Q: What is the target, and where does the binder sit?

A: It is an ANTAR domain-containing protein from Streptomyces. The site is a mostly helical surface mixing hydrophobic and charged side chains.

Q: The starting binder is a 93-residue minibinder, and these are the sequences.

Target: MTSDTRCQAEELQNENAQLKETMRTHAVVDQAVGIILALGQLTPEEGRDVLDGVSETTGIKLRHVSELIVDWARTGQLCSDIRTALDHQLTQHAPPAPAGE

Binder: DDDDDDIDKKKFDKLKKEMVKQFDKLIKAFEKKGKDEDADILKFEKENFVDSFEFIEDLIENNPKEKIDLKNFMSYASHRFGYVILEALAKLQ

Backbone model:
Amino acid sequence: MTSDTRCQAEELQNENAQLKETMRTHAVVDQAVGIILALGQLTPEEGRDVLDGVSETTGIKLRHVSELIVDWARTGQLCSDIRTALDHQLTQHAPPAPAGE
Amino acid sequence: DDDDDDIDKKKFDKLKKEMVKQFDKLIKAFEKKGKDEDADILKFEKENFVDSFEFIEDLIENNPKEKIDLKNFMSYASHRFGYVILEALAKLQ
């Protein structure tokens, strides 16, 4: 068959692989948000903001931060720089205690 | 000695079990109607749901000093995945 037919098949395989990676990225981001919500009294939007903030502060891509947080849940291990950024973001997004607390 | 956490964990386990049953019922229904693409989407959502719950289980086990808010997680998961279930039911009609 011609080289054009082979290029079309490779392009379709690449598009399928990219779709699967997009789905995995959305899933692992969802999973990391769920873990963050279990750590604090945050709305899902605030939990996503915490995750975005860790990514922005560390310069690590959102998917990779999400993977590190999921791995932390599984292992109990998180790099101190990531943990520091996470704690900072959790504090920044936590509502202040009501008066009288 | 976490009596309130034991109650929340029982609710967590029940929610996980009940939602898996709903996913499986819907997946089978879509497959029987020949709507395999819809069934595959639901299989992916089921895997995400199960994984999300398993990561919380792991968080509890491997991070015993962390304060875990199972109620907040369950509220989030119920809305996120309950919406998926409701949309799937509407599609079957």

How do they meet?

A: The binder's second helix runs past target Met23, Gln31, Ile35 and Arg74. A loop then reaches target Leu39 and Trp72, and the third helix covers target Gly34 and Leu37. All structures and binding changes here are computed, not measured. Each design mutates the baseline, the best binder so far.

Q: Does phenylalanine in place of Glu66 make it bind less or more avidly?

A: Less avidly, by prediction, so glutamate stays. Both side chains touch target Leu39 and Trp72, but the ring cannot keep the loop's salt bridge to target Arg83, a likely cost. Binder Leu59 and Asn62 also lose contacts.

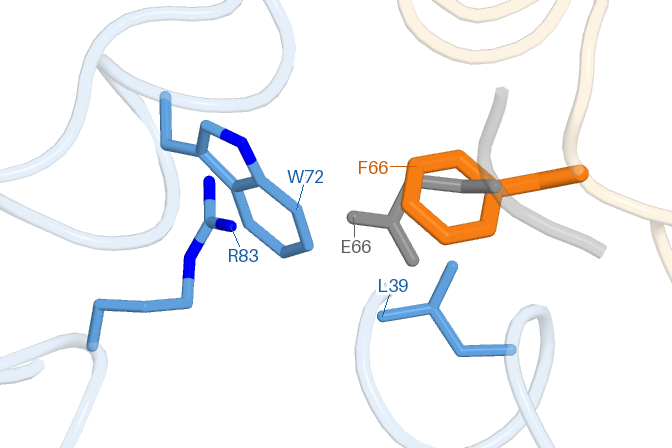
Phenylalanine (orange) in place of Glu66 (gray), with target Leu39, Trp72 and Arg83 (blue). Each close-up shows one of several predicted models, with close polar atoms joined by dashes; a bond that most other predictions lack is treated as absent in the text.

Q: Is binding enhanced by valine in place of Asn62?

A: Yes, predicted binding is enhanced, and this becomes the baseline. At the second helix's end, valine gives up a hydrogen bond to target Arg74's backbone but rests against both Arg74 and Thr75. Binder Asn63 gains a bond to target Ala73's backbone, suggesting a closer fit.

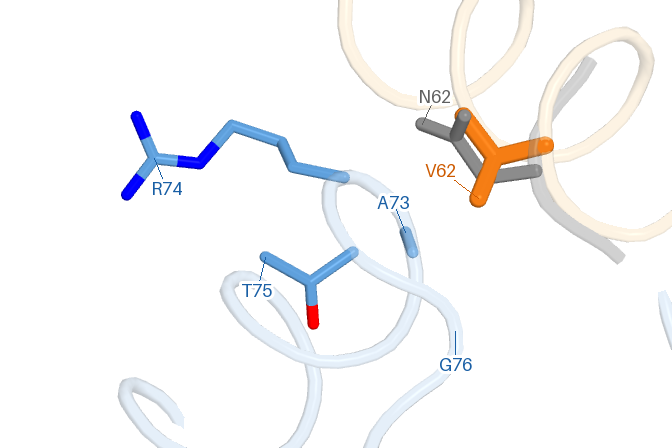
Valine in place of Asn62, with target Ala73, Arg74 and Thr75.

Q: Could asparagine in place of Phe55 cost some grip?

A: No, the modelled grip tightens, and the mutation is kept. The ring lies against target Gln31, Val70 and Arg74, whereas asparagine hydrogen-bonds to Gln31 and Arg74 and touches Ile35. Those polar target side chains seem to prefer a polar partner.

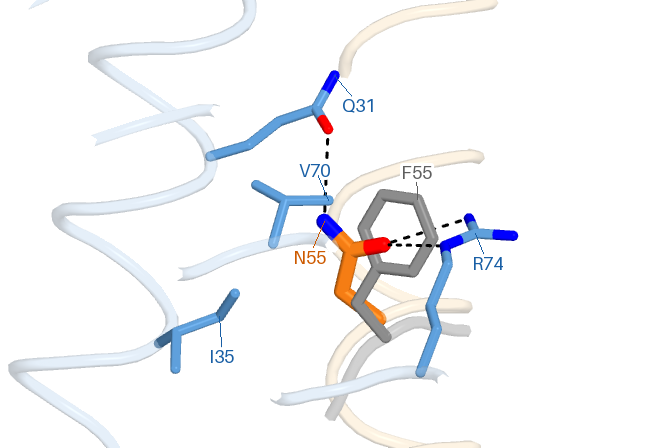
Asparagine in place of Phe55, with target Gln31, Ile35, Val70 and Arg74.

Q: With lysine in place of Val62, is binding less or more avid?

A: About equally avid in the model, so valine remains. Lysine meets the same target residues, Arg74 and Thr75, perhaps using its hydrocarbon stem much as valine uses its branches.

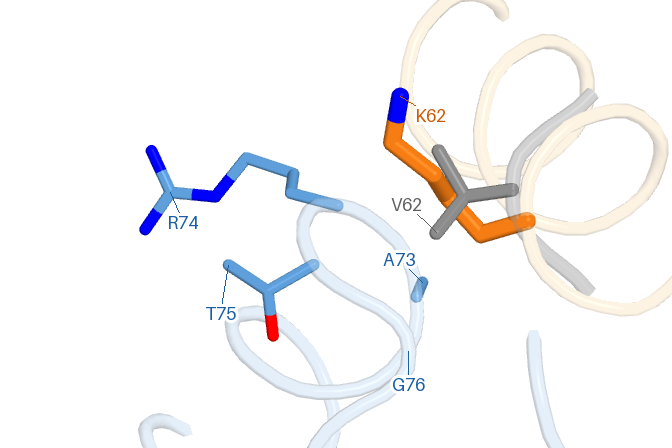
Lysine in place of Val62, with target Arg74 and Thr75.

Q: Do leucine in place of Lys67 and tryptophan in place of Asp69 enhance binding?

A: No, predicted binding is greatly diminished, and both are dropped. Lys67 only grazes target Ala38 and Leu39, and leucine finds no lasting contact. Tryptophan leans on those residues, but Asp69's backbone hydrogen bond to target Ala38 disappears, as does binder Asn72's bond to target Leu42. The loop may shift, though neither mutation can be blamed alone.

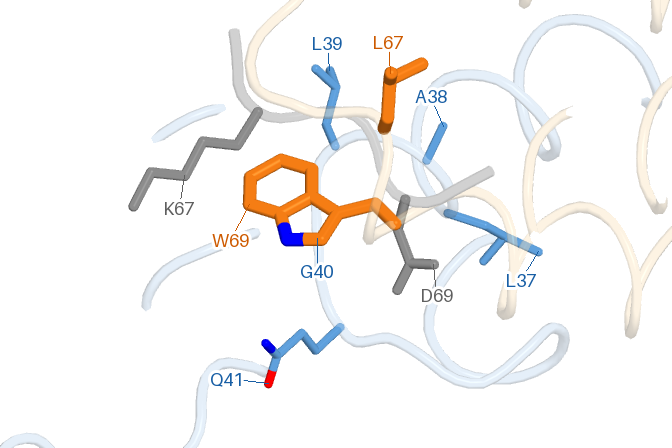
Leucine in place of Lys67 and tryptophan in place of Asp69, with target Ala38 and Leu39.

Q: Could asparagine in place of Glu66, with leucine in place of Asp69, weaken the grip?

A: Yes, the computed grip loosens sharply, and the baseline stands. The original residues supply the salt bridge to target Arg83 and the backbone bond to target Ala38. This design cannot be placed reliably on the target, so no new contacts explain the loss.

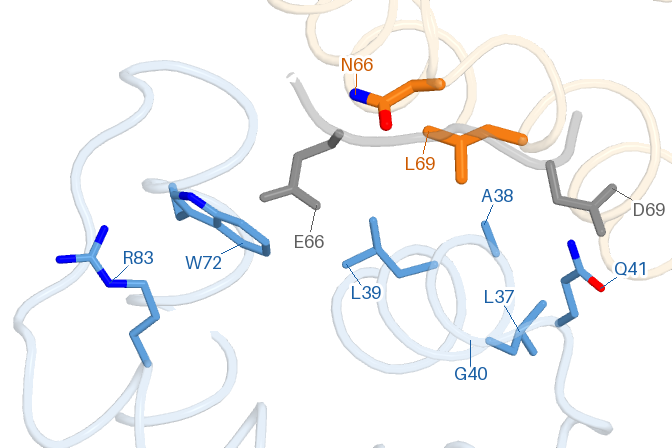
Asparagine in place of Glu66 and leucine in place of Asp69, with target Ala38, Leu39 and Arg83.

Q: Does serine in place of Tyr76 give less or more avid binding?

A: About equally avid, as predicted here, and tyrosine stays. Its ring on the third helix covers target Val33, Gly34, Leu37 and Pro44, while serine just brushes the last two. Binder Asn72 loses hydrogen bonds too. The contacts do not explain this tolerance.

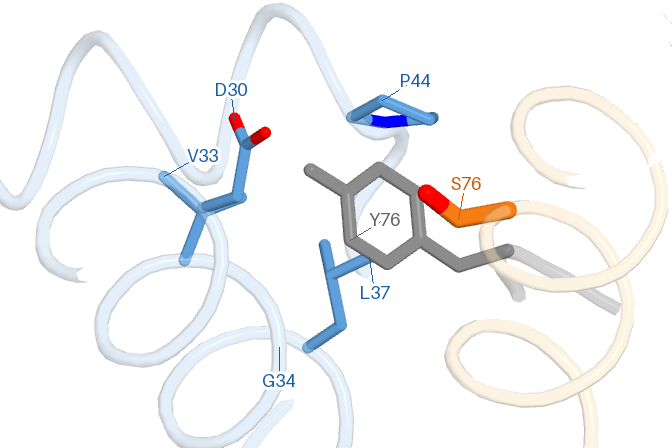
Serine in place of Tyr76, with target Val33, Gly34, Leu37 and Pro44.

Q: Is binding enhanced by alanine in place of Asp58 plus histidine in place of Asn63?

A: Yes, modelled binding is enhanced, and both join the baseline. Alanine still touches target Arg74 but gives up the salt bridge. Histidine hydrogen-bonds to the backbones of target Trp72 and Ala73 and lies against both, whereas asparagine bonds to both but packs only against Trp72. Binder Leu59 also reaches target Leu39. Snugger packing may help, but the two contributions cannot be separated.

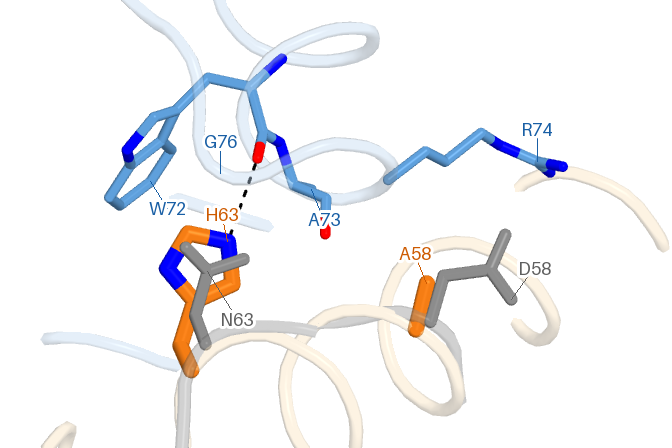
Alanine in place of Asp58 and histidine in place of Asn63, with target Trp72, Ala73 and Arg74.

Q: Could serine in place of Ala58 cost any grip?

A: No, the predicted grip stays much as before, and alanine is retained. Either small side chain sits against target Arg74, and the hydroxyl adds no bond to the target.

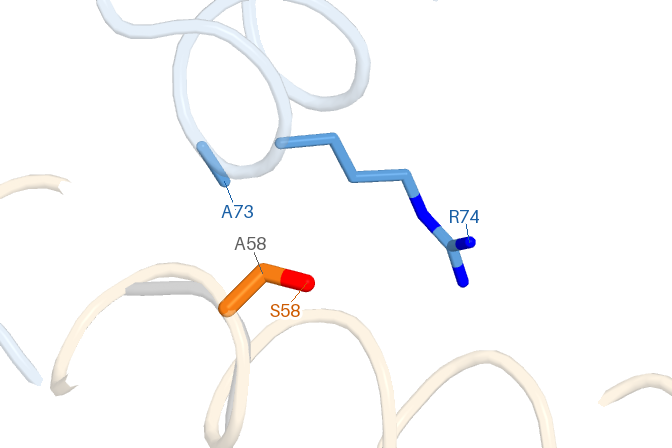
Serine in place of Ala58, with target Ala73 and Arg74.

Q: With valine in place of Leu59 and leucine in place of Phe73, does it bind less or more avidly?

A: Far less avidly in the model, so neither is kept. Leu59 spans target Ile35, Leu39, Trp72 and Ala73, but the shorter valine reaches only Ala73. Binder position 73 still touches target Gly34. An underfilled hydrophobic patch is a plausible cause, although either mutation could contribute.

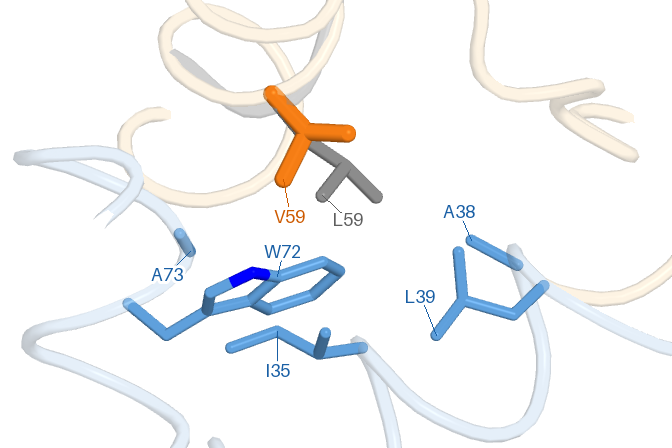
Valine in place of Leu59, with target Ile35, Leu39, Trp72 and Ala73.

Q: Does phenylalanine in place of Asn55 enhance binding?

A: No, computed binding is diminished, and asparagine stays. The restored ring contacts target Gln31, Ile35, Val70 and Arg74 but forfeits the hydrogen bonds, and binder Glu54 loses its salt bridge to target Arg74. Polar pairing again appears preferable to bulk here.

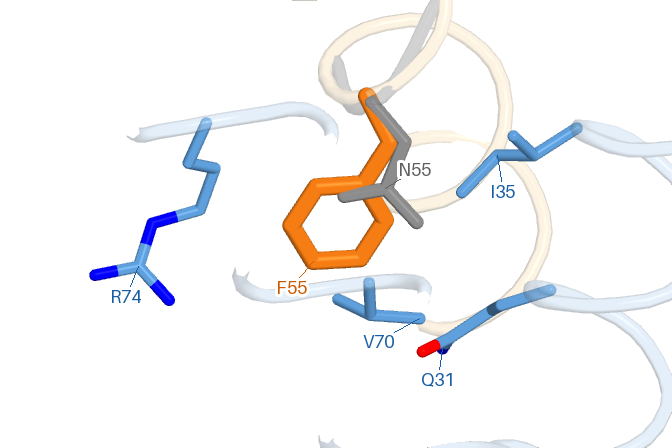
Phenylalanine in place of Asn55, with target Gln31, Ile35, Val70 and Arg74.

Q: Could valine in place of Phe44 loosen the grip?

A: No, the expected grip is about the same, and the baseline holds. Valine keeps target Met23 and Arg24 but loses Ala27. New salt bridges from binder Asp40 and Glu47 to target Lys20 and Arg24 may compensate.

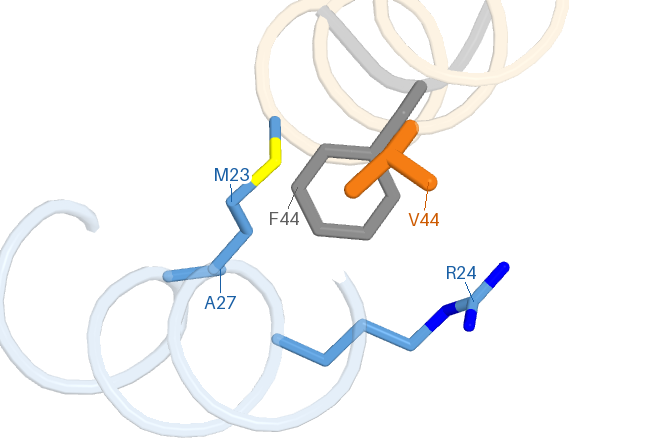
Valine in place of Phe44, with target Met23, Arg24 and Ala27.

Q: Is binding less or more avid with tyrosine in place of Ile41?

A: About equally avid, by prediction, so isoleucine remains. Tyrosine turns a glancing touch on target Met23 into fuller contact, apparently too peripheral to matter.

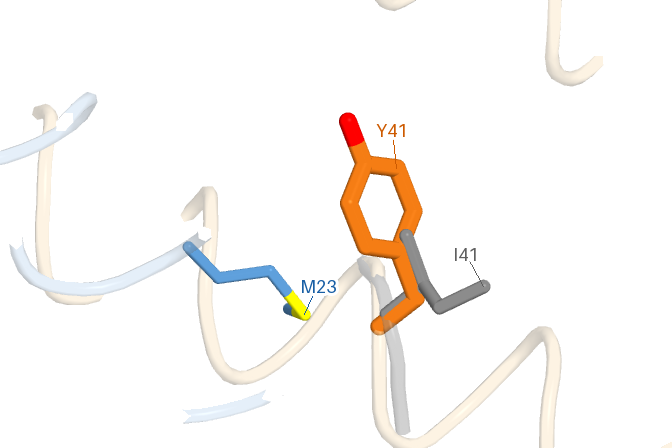
Tyrosine in place of Ile41, with target Met23.

Q: Is binding enhanced by phenylalanine in place of Asp51?

A: No, modelled binding is essentially unaltered, and aspartate stays. The ring settles against target Gln31, Val70 and Arg74, but hydrogen bonds vanish from Asp51's backbone to target Arg74 and from binder Asn55 to target Gln31. Gains and losses may cancel.

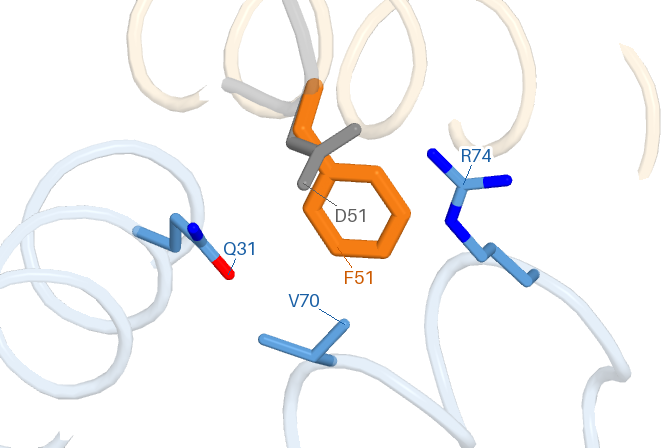
Phenylalanine in place of Asp51, with target Gln31, Val70 and Arg74.

Q: Could phenylalanine in place of Ile56 cost some grip?

A: Yes, the predicted grip loosens, so isoleucine is retained. It nestles against target Ile35, whereas the ring meets target Ala38 instead, perhaps because it is too bulky for the original space.

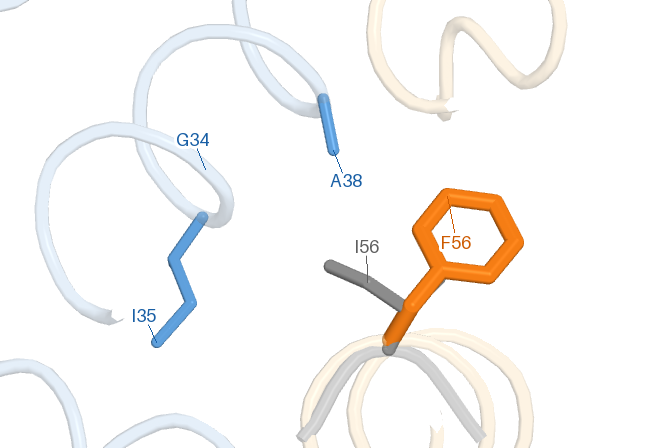
Phenylalanine in place of Ile56, with target Gly34, Ile35 and Ala38.

Q: Does proline in place of Leu59 make binding less or more avid?

A: Far less avid, by prediction, and leucine stays. No dependable bound arrangement emerges. Proline lacks both leucine's reach toward target Ile35, Leu39 and Trp72 and a backbone amide hydrogen, so it probably disrupts the packing and the helix.

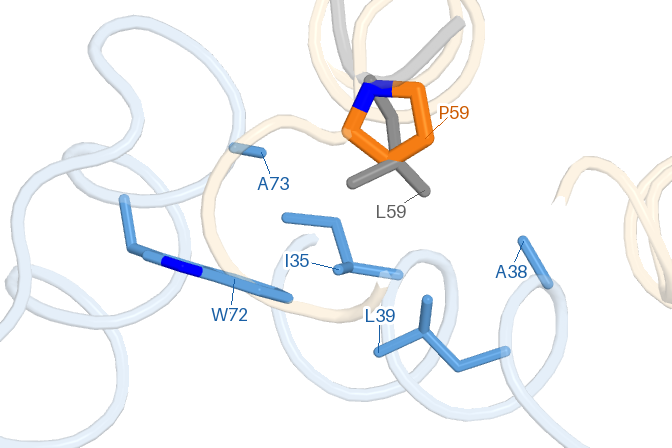
Proline in place of Leu59, laid onto the earlier design's pose, with target Ile35, Leu39 and Trp72.

Q: Does aspartate in place of Glu54 enhance binding?

A: No, computed binding is essentially unaltered, and glutamate remains. The shorter acid hardly reaches target Arg74, suggesting that the lost salt bridge contributes little.

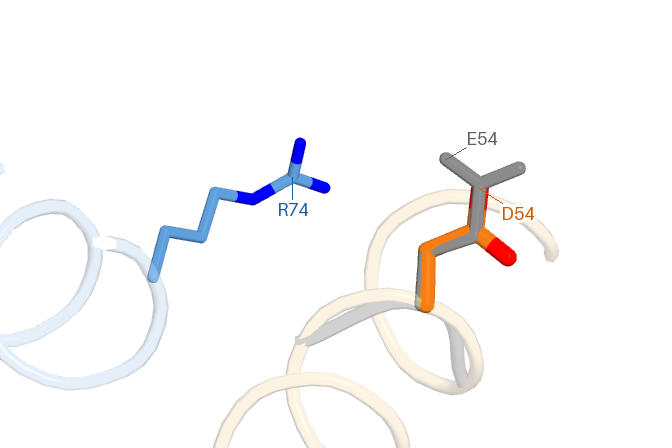
Aspartate in place of Glu54, with target Arg74.

Q: Which design is best overall?

A: The one carrying Asn55, Ala58, Val62 and His63. It is predicted to bind far better than the start, with a confidently modelled interface.

Its sequence: DDDDDDIDKKKFDKLKKEMVKQFDKLIKAFEKKGKDEDADILKFEKENFVDSFENIEALIEVHPKEKIDLKNFMSYASHRFGYVILEALAKLQ

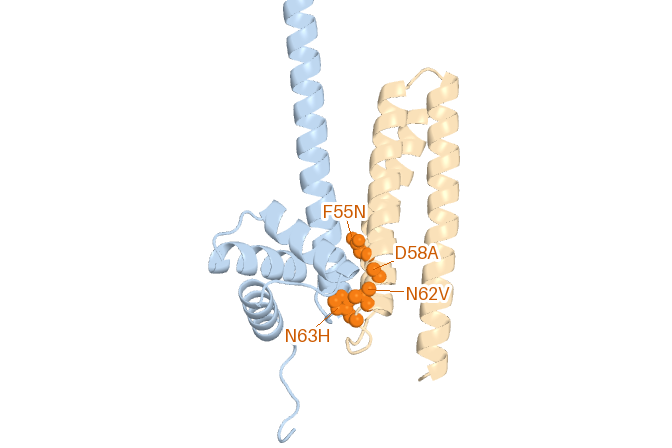
The final complex, with the target pale blue, the binder pale orange and the mutated side chains as orange spheres.

Q: What does this target want from a binder?

A: The predictions favor an aliphatic center on the second helix: Leu59 spanning target Ile35, Leu39, Trp72 and Ala73, and Ile56 against target Ile35. Beside it they favor a small hydrogen-bonding Asn55 facing target Gln31 and Arg74, valine or lysine at 62, and His63 together with a small residue at 58. In the loop, they favor acidic Glu66 near target Arg83 and, less certainly, Asp69 with its backbone bonded to target Ala38.

Binder positions 41, 44, 51, 54 and 76 tolerate the substitutions tried. The predictions argue against phenylalanine at 55, 56 or 66 and proline at 59. Shortening Leu59 or putting a bulky hydrophobic residue at 69 also looks risky, though that evidence comes only from paired mutations.